Notebook on a nanobody for the Myroides pelagicus saccharopine dehydrogenase NADP binding domain-containing protein

Target, possibly one domain of the full protein: MKDNILIIGGYDKVGRIISKHLTAAFAHKVIIAGRNFQKADALASELDHKAIAYSLDISNCTDIALLDKTKLVIMCIDQKDTAFAKLCIQKQVLYLDITANDLFIEQMALLDQEAIDN
Starting binder, a nanobody, with residues numbered in order along the chain: EVQLVESGGGLVQPGGSLRLSCAASGVTSDIAIMGWFRQAPGKGREFVATHFSILGVSRTNYADSVKGRFTISRDNAGNSVYLQMNSLRAEDTAVYYCLFNTAGRYPDDLSYKYWGQGTQVTVSS

Predicted structure:
Amino acid sequence: MKDNILIIGGYDKVGRIISKHLTAAFAHKVIIAGRNFQKADALASELDHKAIAYSLDISNCTDIALLDKTKLVIMCIDQKDTAFAKLCIQKQVLYLDITANDLFIEQMALLDQEAIDN
Amino acid sequence: EVQLVESGGGLVQPGGSLRLSCAASGVTSDIAIMGWFRQAPGKGREFVATHFSILGVSRTNYADSVKGRFTISRDNAGNSVYLQMNSLRAEDTAVYYCLFNTAGRYPDDLSYKYWGQGTQVTVSS
């Protein structure tokens, strides 16, 4: 029932890297979400539509139904408060916030760029 | 409460080896991003290595200055991370900190990032 992986901000920087790796392992279960649907859809297209693009504004939490089918949320954008994290946990959704690891984010993004250049 | 305990530091000659350990307690999630950072006297904290593990998908990353010399690894239970340091140089002298980031499961525990207290590595003739 709870089978989807929701990656918020999953089309930029580290989120893009995570989206690609998880989609390779979990075809059709990764949802690339954020306010910029065009960027999410571009990445989904790059992944042969094995990931799903989704428009979501977490500052306006109007789509509770999506969380009912979600196992894990990966948060890749900065949050001003913990409201969305608490909603996820209340809905029995695992919540990983990678923005709290700024040094990891910078190094992961740099390593991905270096691998592309070589 | 999550606690991280680093060990394995010490004094070693250039070209020597050390193995650092970081044992995490109180962790209840199989989803983790773990790493090692270091801080030399008078300098900022510097990235050394990461081990990224999410739902069976894993990656390791290293700072350029340690590639080929250092190896990060994780035990089978996922509660400990190790840094094997070979071919040590004077510039590797620093306090080494482990970092552990995990998924939150409870509304009153939203701490996602944990640091150890550090272990000293000194590389000197």
């Amino acid at each position: 029932m709870k089978d989807n992986i929701l990656i918020i901000g999953g089309y930029d920087k580290v989120g893009r890297i995570i989206s690609k790796h998880l989609t390779a392992a979990f075809a059709h279960k990764v949802i690339i979400a954020g306010r910029n649907f065009q960027k999410a859809d571009a990445l989904a297209s790059e992944l042969d539509h094995k990931a799903i693009a989704y428009s979501l504004d977490i500052s306006n939490c109007t789509d509770i139904a999506l969380l009912d089918k979600t196992k894990l949320v990966i948060m890749c954008i900065d949050q001003k408060d913990t409201a969305f994290a608490k909603l996820c946990i209340q809905k029995q959704v695992l919540y990983l916030d990678i923005t709290a690891n700024d040094l990891f984010i910078e190094q992961m993004a740099l390593l991905d760029q270096e691998a592309i250049d070589n | 409460e999550v606690q991280l305990v680093e060990s394995g530091g010490g004094l070693v000659q250039p070209g020597g080896s050390l193995r650092l350990s970081c044992a995490a307690s109180g962790v209840t999630s199989d989803i983790a991003i773990m790493g090692w950072f270091r801080q030399a006297p008078g300098k900022g904290r510097e990235f050394v290595a990461t081990h990224f593990s999410i739902l069976g998908v894993s990656r390791t990353n290293y700072a350029d200055s340690v590639k080929g010399r250092f190896t990060i690894s994780r035990d089978n239970a996922g509660n400990s991370v190790y840094l094997q340091m070979n071919s040590l140089r004077a510039e590797d002298t620093a306090v080494y900190y482990c970092l552990f980031n995990t998924a939150g499961r409870y509304p009153d525990d939203l701490s996602y990032k944990y640091w150890g207290q550090g272990t000293q590595v000194t590389v000197s003739s």

Nothing here was tested in the laboratory: the structures and the effects on binding are all a model's predictions.

1. The first variant carries two edits, Ser58 to Val in CDR2 and Tyr112 to Phe in CDR3. Its interface with the target is predicted to be better than that of the starting design, so it becomes the best design so far. Residue 58 has no steady target contact before or after. Tyr112 lies against target Tyr95 and Asp97, and Phe112 loses both. The gains are at binder neighbors: Ala32 now meets target Leu96, Ala103 meets Leu94 and Ser111 meets Tyr95. Perhaps losing the polar hydroxyl lets the loop settle closer, but the two edits cannot be separated.

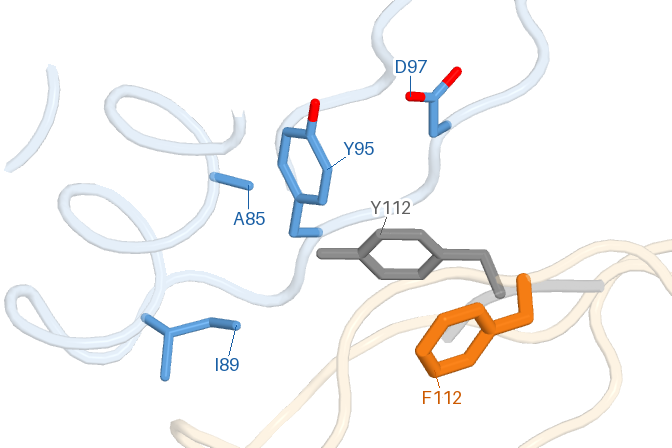
Close-up of Tyr112 to Phe near target Tyr95 and Asp97, with the old side chain gray, the new one orange and the target's residues blue. Each close-up shows one of several predicted models, with close polar atoms joined by dashes; the text follows the consensus of the predictions, so the two can differ.

2. This variant has a single edit, Lys113 to Asp, late in CDR3. The edit is predicted to weaken binding to the target severely, and it is dropped. In the best design so far, Lys113 rests on target Ile98, and its side chain hydrogen-bonds to the backbone of target Thr99. With Asp113 the model finds no pose it can trust. Asp is shorter and carries the opposite charge, so it probably cannot replace those contacts in this setting.

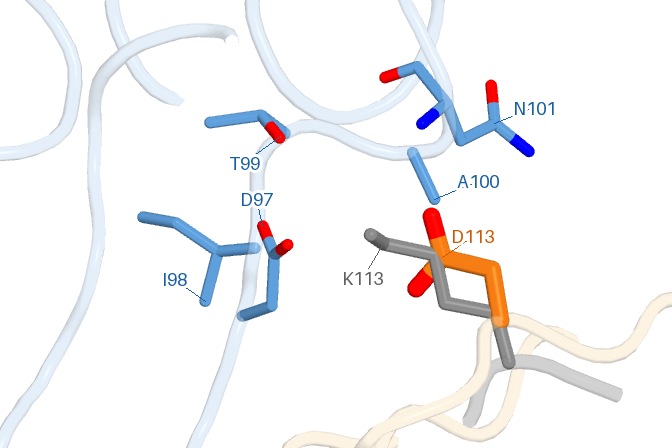
Close-up of Lys113 to Asp, with target Ile98, Thr99, Ala100 and Asn101 drawn.

3. Four edits come together: Ile54 to Gln and Leu55 to Val in CDR2, and Leu99 to Gly and Arg105 to Thr in CDR3. Put simply, they are expected to make this binder stick to the target far less tightly, and the best design so far stands. Before the edits, Ile54 covers target Leu22 and Leu96, Leu55 reaches Ile5, Phe26 and Leu72, Leu99 meets Phe104, and Arg105 lies along Leu94. Afterward no reliable pose remains. The set trims or polarizes several side chains that face greasy target residues, a likely cost, though no one edit can be blamed.

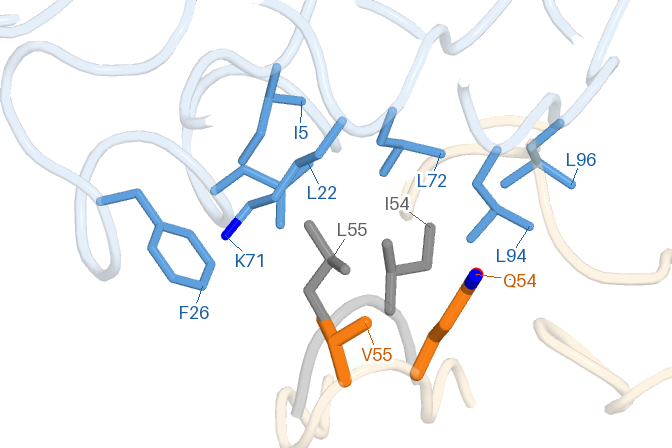
Close-up of Ile54 to Gln and Leu55 to Val, laid onto the earlier design's pose, with target Leu22, Phe26, Leu72 and Leu96 among the residues drawn.

4. Two CDR3 edits are paired here, Tyr106 to Gln and Lys113 to Arg. After them, the binder is predicted to hold on to the target more loosely than the best design so far does, and they are not kept. Residue 106 only grazes target Ile89 in either form. Arg113 keeps the positive charge but leaves Ile98 and Thr99, with just a light touch on target Asp102. Binder Ile31 gains target Leu72 and Leu94, and Phe52 gains Met108, while Ala32 loses Leu96 and Ser111 loses Tyr95 and Leu96. Arg's different size and shape may not suit Lys113's place, but the pair hides each edit's share.

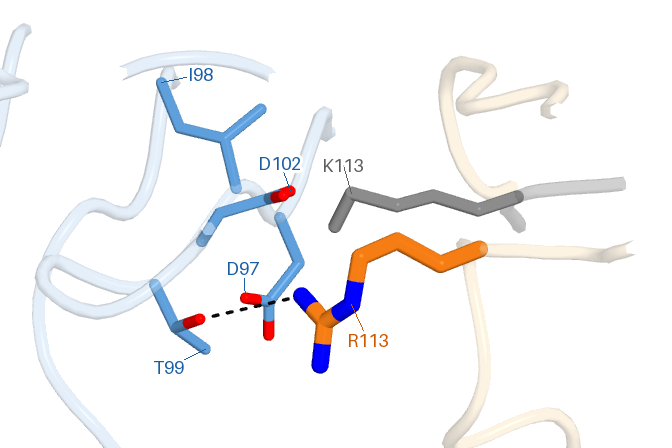
Close-up of Lys113 to Arg, with target Ile98, Thr99 and Asp102 among the residues drawn.

5. This variant joins Ile54 to Val in CDR2 with Asn101 to Gly in CDR3. The entry for the pair lists its predicted effect on binding as strongly unfavorable, so neither edit is carried forward. Ile54 had covered target Leu22 and Leu96, and the side chain of binder Asn101 had hydrogen-bonded to the backbone of target Asp97. The variant yields no dependable pose. Gly has no side chain with which to make that bond, which may matter here, but the test does not isolate it.

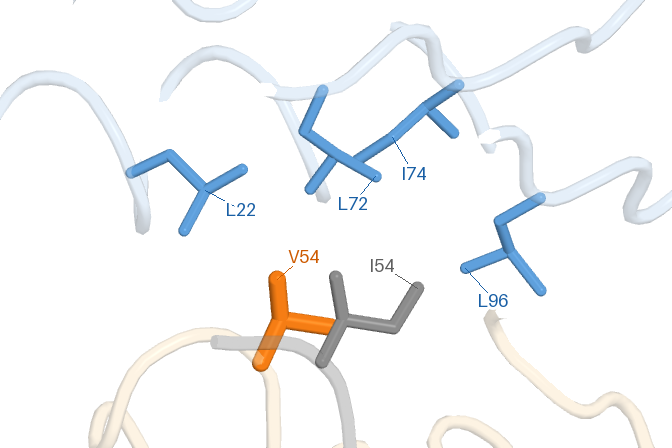
Close-up of Ile54 to Val, with target Leu22, Leu72, Ile74 and Leu96 drawn.

6. Arg105 to Val, in CDR3, is tried alone. The binder with this edit should bind the target less avidly than the best design so far, which is retained. Arg105 lies along target Leu94, and Val105 only grazes it. The whole pose also shifts: binder Ile31 gains target Leu72, Ile54 gains Ile74 and Arg59 gains a hydrogen bond to His21, while Ala32, Ala103 and Ser111 lose Leu96, Leu94 and Tyr95 in turn. Val is probably too short to cover Leu94 as the long Arg does.

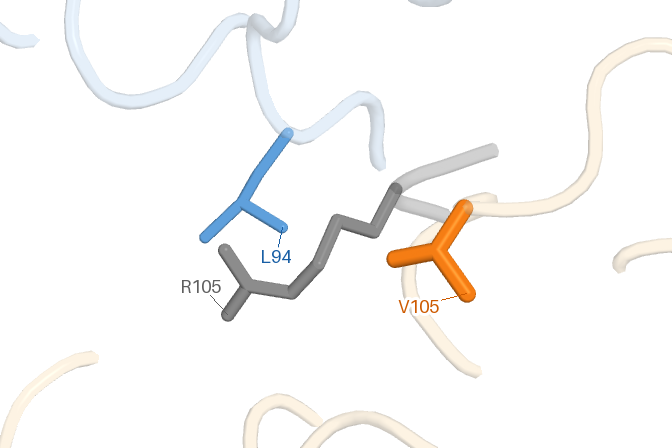
Close-up of Arg105 to Val beside target Leu94.

7. The one edit is Phe52 to Lys, in CDR2. Its interface with the target is predicted to be far worse than that of the best design so far, and it goes no further. Phe52 sits against target Ile18 and His21. With Lys52 the model cannot place the binder with confidence. A positive charge has little to gain beside greasy Ile18, which likely explains part of the loss.

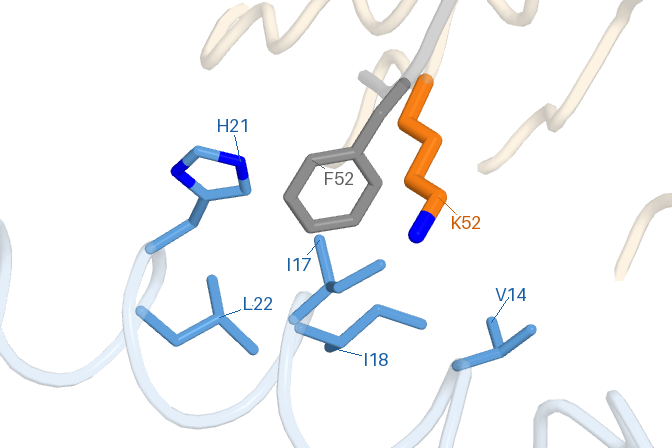
Close-up of Phe52 to Lys, laid onto the earlier design's pose, with target Ile17, Ile18, His21 and Leu22 among the residues drawn.

8. Asp109 to Leu is a lone edit in CDR3. It is predicted to weaken binding to the target, so Asp109 stays. Asp109 makes only a slight contact with target Ile89, and Leu109 makes no lasting one. The pose moves as well: binder Ile31 picks up target Leu72, but Ala32 loses Leu96, Ala103 loses Leu94 and Leu110 loses Thr82. The drop seems to follow those distant losses, and the contacts do not show why this edit causes them.

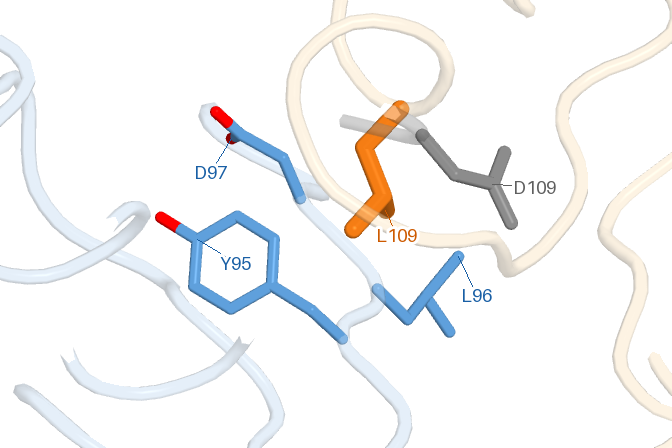
Close-up of Asp109 to Leu, with the old binder laid onto the new pose and target Tyr95, Leu96 and Asp97 drawn.

9. Ile54 to Val in CDR2 returns, now beside Lys113 to Leu in CDR3. Put simply, the pair is expected to leave the binder sticking to the target about as before, and the best design so far is unchanged. Val54 touches target Leu22, Leu72 and Leu96 only lightly, where Ile54 had covered Leu22 and Leu96 firmly. Leu113 gives up Ile98 and the bond to Thr99 but finds target Ala100 and Asn101. Binder Phe52 loses His21. New greasy contact at 113 may offset what is lost, though the pair leaves this open.

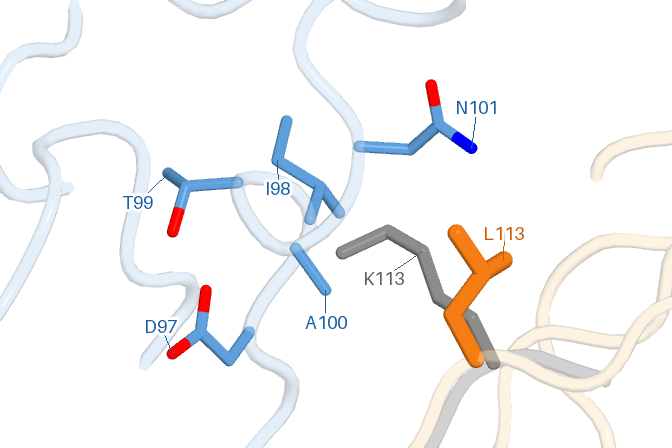
Close-up of Lys113 to Leu, with target Ile98, Thr99, Ala100 and Asn101 among the residues drawn.

10. Lys113 to Met is tested alone. After it, the binder is predicted to hold on to the target about as tightly as the best design so far does, so Lys113 is kept. Met113 gives up the hydrogen bond to the backbone of target Thr99, stays on Ile98 and adds Ala100, Asn101 and Phe104. Elsewhere, binder Asp64 comes near target Glu114, two like charges. Met is long and nonpolar, so its wider packing probably makes up for the lost bond.

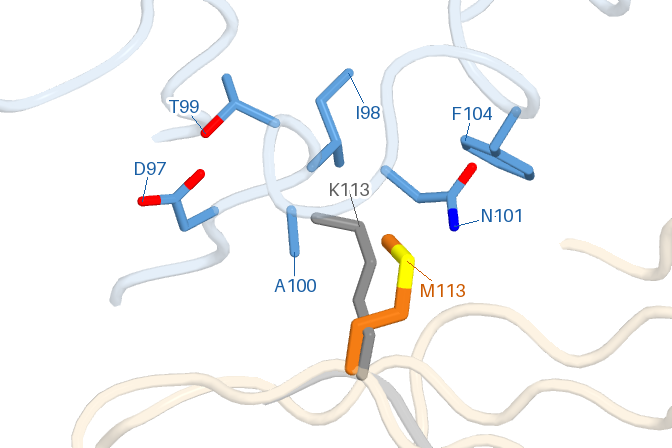
Close-up of Lys113 to Met, with target Ile98, Ala100, Asn101 and Phe104 among the residues drawn.

11. Four edits arrive at once: Ile54 to Asp in CDR2, and Thr102 to Ile, Gly104 to Leu and Arg105 to Trp in CDR3. The entry for this set lists its predicted effect on binding as strongly unfavorable, and the set is discarded. Ile54 had covered target Leu22 and Leu96, Thr102 had brushed Leu96, Gly104 had paired backbone to backbone with Tyr95, and Arg105 had lain along Leu94. No trustworthy pose survives. Asp54 would put a negative charge among greasy residues, a probable cost, but its share is unknown.

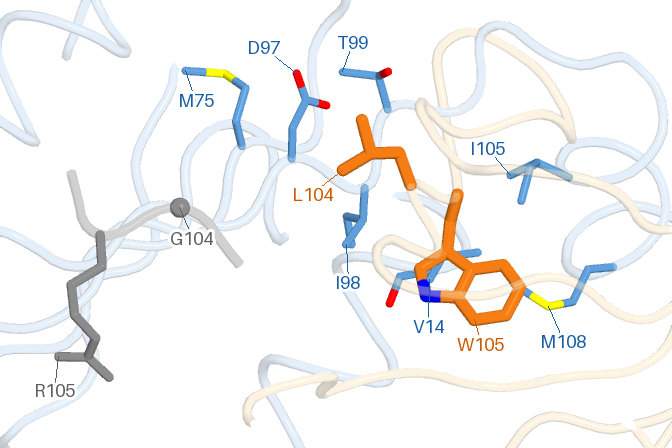
Close-up of Gly104 to Leu and Arg105 to Trp, laid onto the earlier design's pose, with target Asp97, Ile98, Thr99 and Met108 among the residues drawn.

12. Another four edits follow: Ile33 to Gln in CDR1, and Ala103 to Arg, Gly104 to Pro and Ser111 to Arg in CDR3. The binder with them should bind the target far less avidly than the best design so far, which remains in place. Ile33 had lightly touched target Ile18 and Ile98, Ala103 had met Leu94 and Leu96, and Gly104 had paired with Tyr95's backbone. Ser111 had lain on Tyr95, Leu96 and Asp97, with a side-chain hydrogen bond to Asp97's backbone. The model offers no firm pose. Two bulky Arg residues replacing small ones at close contacts probably do harm, though the edits were not tested apart.

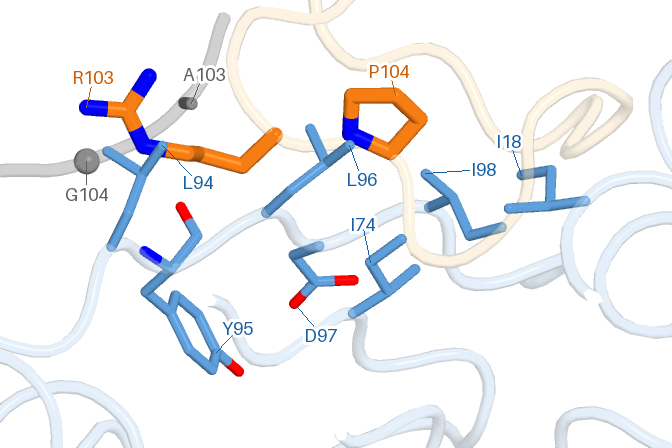
Close-up of Ala103 to Arg and Gly104 to Pro, laid onto the earlier design's pose, with target Leu94, Tyr95 and Leu96 among the residues drawn.

13. This variant combines Phe52 to Trp and Val57 to Ala in CDR2 with Asn101 to Ile and Lys113 to Asp in CDR3. Its interface with the target is predicted to be better than that of the best design so far, and all four edits are carried forward. Trp52 trades His21 for target Ile17 and Met108 and keeps Ile18. Ala57 gives up Leu22, stays on Phe26 and forms a backbone hydrogen bond to His21. Ile101 leaves Asp97's backbone for Phe104. Asp113 meets target Ala100 and Asn101, with a hydrogen bond to Asn101. Binder Ile54 gains Ile74 and Trp115 gains Leu103, while Asp64 nears like-charged Glu114. Trp's broad aromatic face may help, but credit belongs to the group. Asp113, so costly alone, is tolerated in this company.

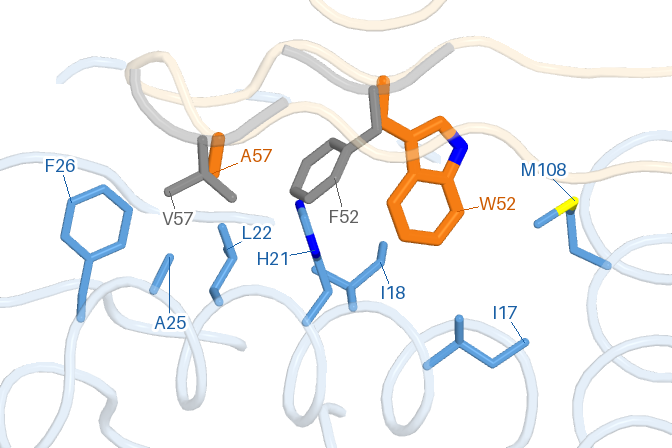
Close-up of Phe52 to Trp and Val57 to Ala, with target Ile17, Ile18, His21, Phe26 and Met108 among the residues drawn.

14. Trp52 to Met in CDR2 joins Leu99 to Phe, Pro107 to Ile and Asp113 to Glu in CDR3. Together they are predicted to weaken binding to the target severely, and none is kept. Met52 holds target Met108 and gains Phe104 but loses Ile17 and Ile18. Phe99 moves from Phe104 to Leu103, Ile107 from Ile89 to Lys86, and Glu113 from Ala100 and Asn101 to Leu103. Binder Thr50 swaps Phe104 for Gln107, Phe47 swaps Met108 for target Leu110, and Arg45 loses Leu103. Met is narrower than Trp, which may cost coverage, but the four effects are mixed.

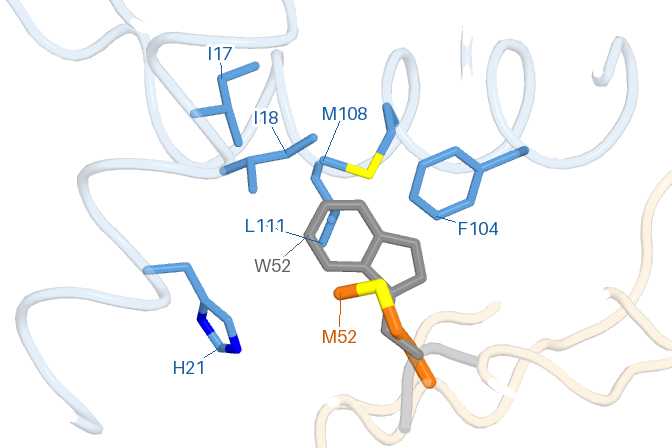
Close-up of Trp52 to Met, with target Ile17, Ile18, Phe104 and Met108 among the residues drawn.

15. Ala32 to Val, in CDR1, is the only edit. Put simply, it is expected to make this binder stick to the target far less tightly, so Ala32 is retained. Ala32 sits snugly on target Leu96, while Val32 barely reaches it. Binder Ile54 also loses target Ile74, and Trp115 loses Leu103. Val's extra bulk probably crowds a tight spot, although the lost contacts look modest for so large a drop.

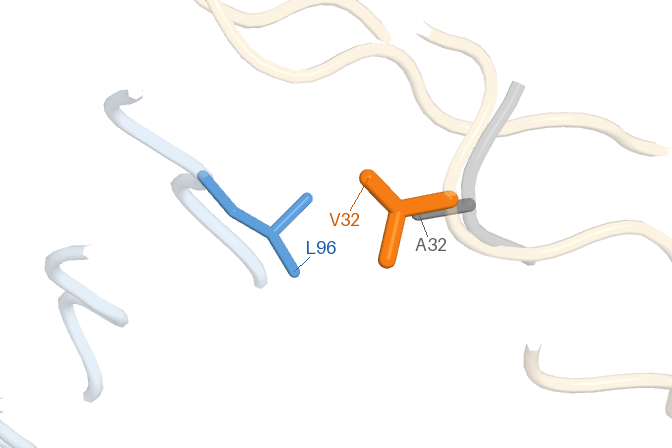
Close-up of Ala32 to Val beside target Leu96.

16. Ile33 to Arg, also in CDR1, stands alone. After it, the binder is predicted to hold on to the target much more loosely than the best design so far does, and the edit is rejected. Ile33 rests on target Phe104. With Arg33 there is no pose to rely on. A long, charged side chain is probably a poor replacement for a compact greasy one here.

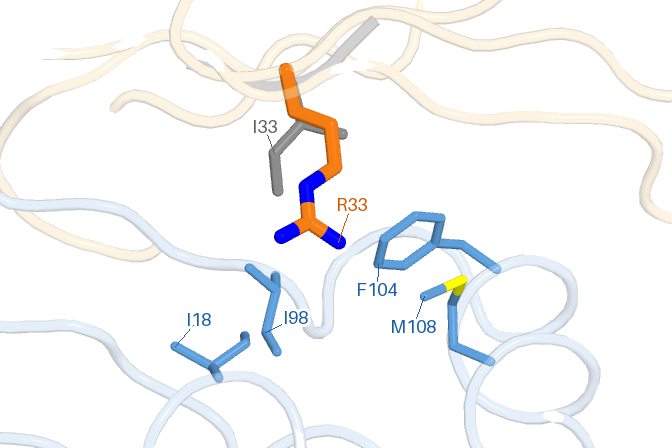
Close-up of Ile33 to Arg, laid onto the earlier design's pose, with target Ile18, Ile98, Phe104 and Met108 drawn.

17. Trp52 to Phe in CDR2 is paired with Asp113 to Pro in CDR3. The entry for the pair lists its predicted effect on binding as unfavorable, and the best design so far holds its place. Phe52 keeps target Ile18 and Met108 and gains Phe104 but loses Ile17. Pro113 has no steady contact, so Ala100 and the hydrogen bond to target Asn101 are gone. Pro's side chain has no polar group to restore that bond, a plausible part of the loss, but the pair does not apportion it.

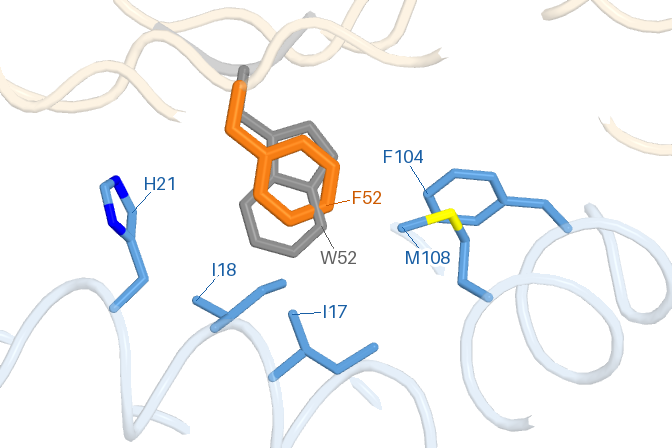
Close-up of Trp52 to Phe, with target Ile17, Ile18, Phe104 and Met108 among the residues drawn.

18. The edit is Asp30 to Ile, in CDR1. The binder with it should bind the target more avidly than the best design so far, and it takes over that role. Asp30 has no steady contact, whereas Ile30 lies against target Leu94. Binder Ala57 also comes to rest on His21. A greasy side chain likely suits Leu94 better than a charged one with no partner.

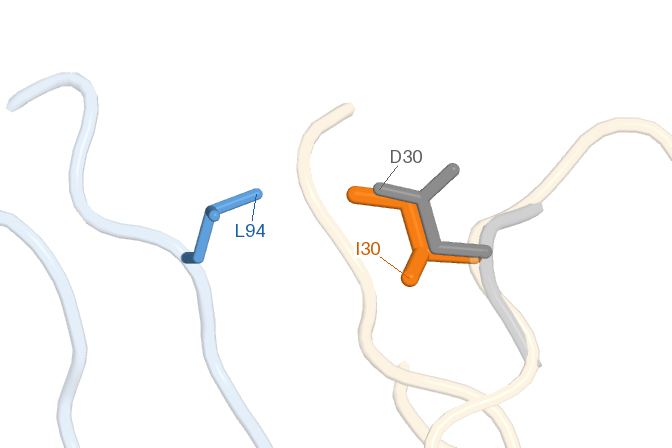
Close-up of Asp30 to Ile beside target Leu94.

This last variant is the best overall, and it is predicted to be far better than the starting design. It carries Asp30 to Ile, Phe52 to Trp, Val57 to Ala, Ser58 to Val, Asn101 to Ile, Tyr112 to Phe and Lys113 to Asp.

Final binder: EVQLVESGGGLVQPGGSLRLSCAASGVTSIIAIMGWFRQAPGKGREFVATHWSILGAVRTNYADSVKGRFTISRDNAGNSVYLQMNSLRAEDTAVYYCLFITAGRYPDDLSFDYWGQGTQVTVSS

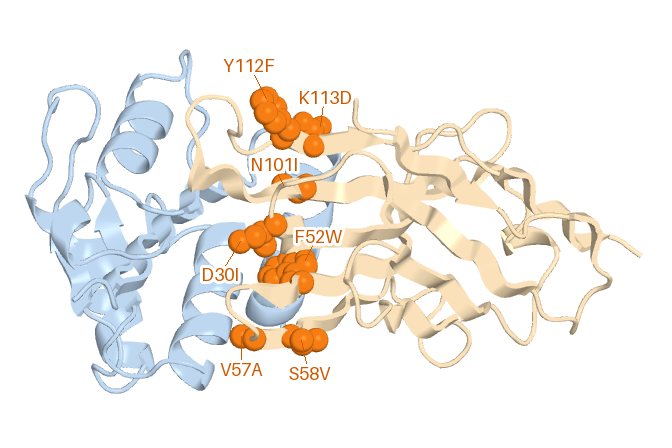
The whole final complex, with the target pale blue, the binder pale orange and the side chains that differ from the start shown as orange spheres.

What this target wants, as far as the predictions go, is a mostly greasy binder surface with a few well-placed polar contacts. At position 52 they favor a broad aromatic over target Ile17, Ile18 and Met108: Lys alone fares far worse, and Met and Phe appear only in losing groups once Trp is in place. Position 33 favors compact, greasy Ile against Phe104, not Arg. Position 32 favors small Ala against Leu96, since even Val costs a great deal. Position 30 gains from Ile on Leu94, and position 105 does better with long Arg than with Val on that same residue. Position 54 seems to want a nonpolar side chain near Leu22, Ile74 and Leu96, though Gln and Asp failed there only in company. Gly104 pairs with Tyr95's backbone, and both of its replacements sat in failing groups, so keeping it is the cautious choice. Position 113 depends on its surroundings: Met matches Lys, while Asp is poor alone yet belongs to a winning group. The clearest things to avoid are charge at 33 or 52 and added bulk at 32.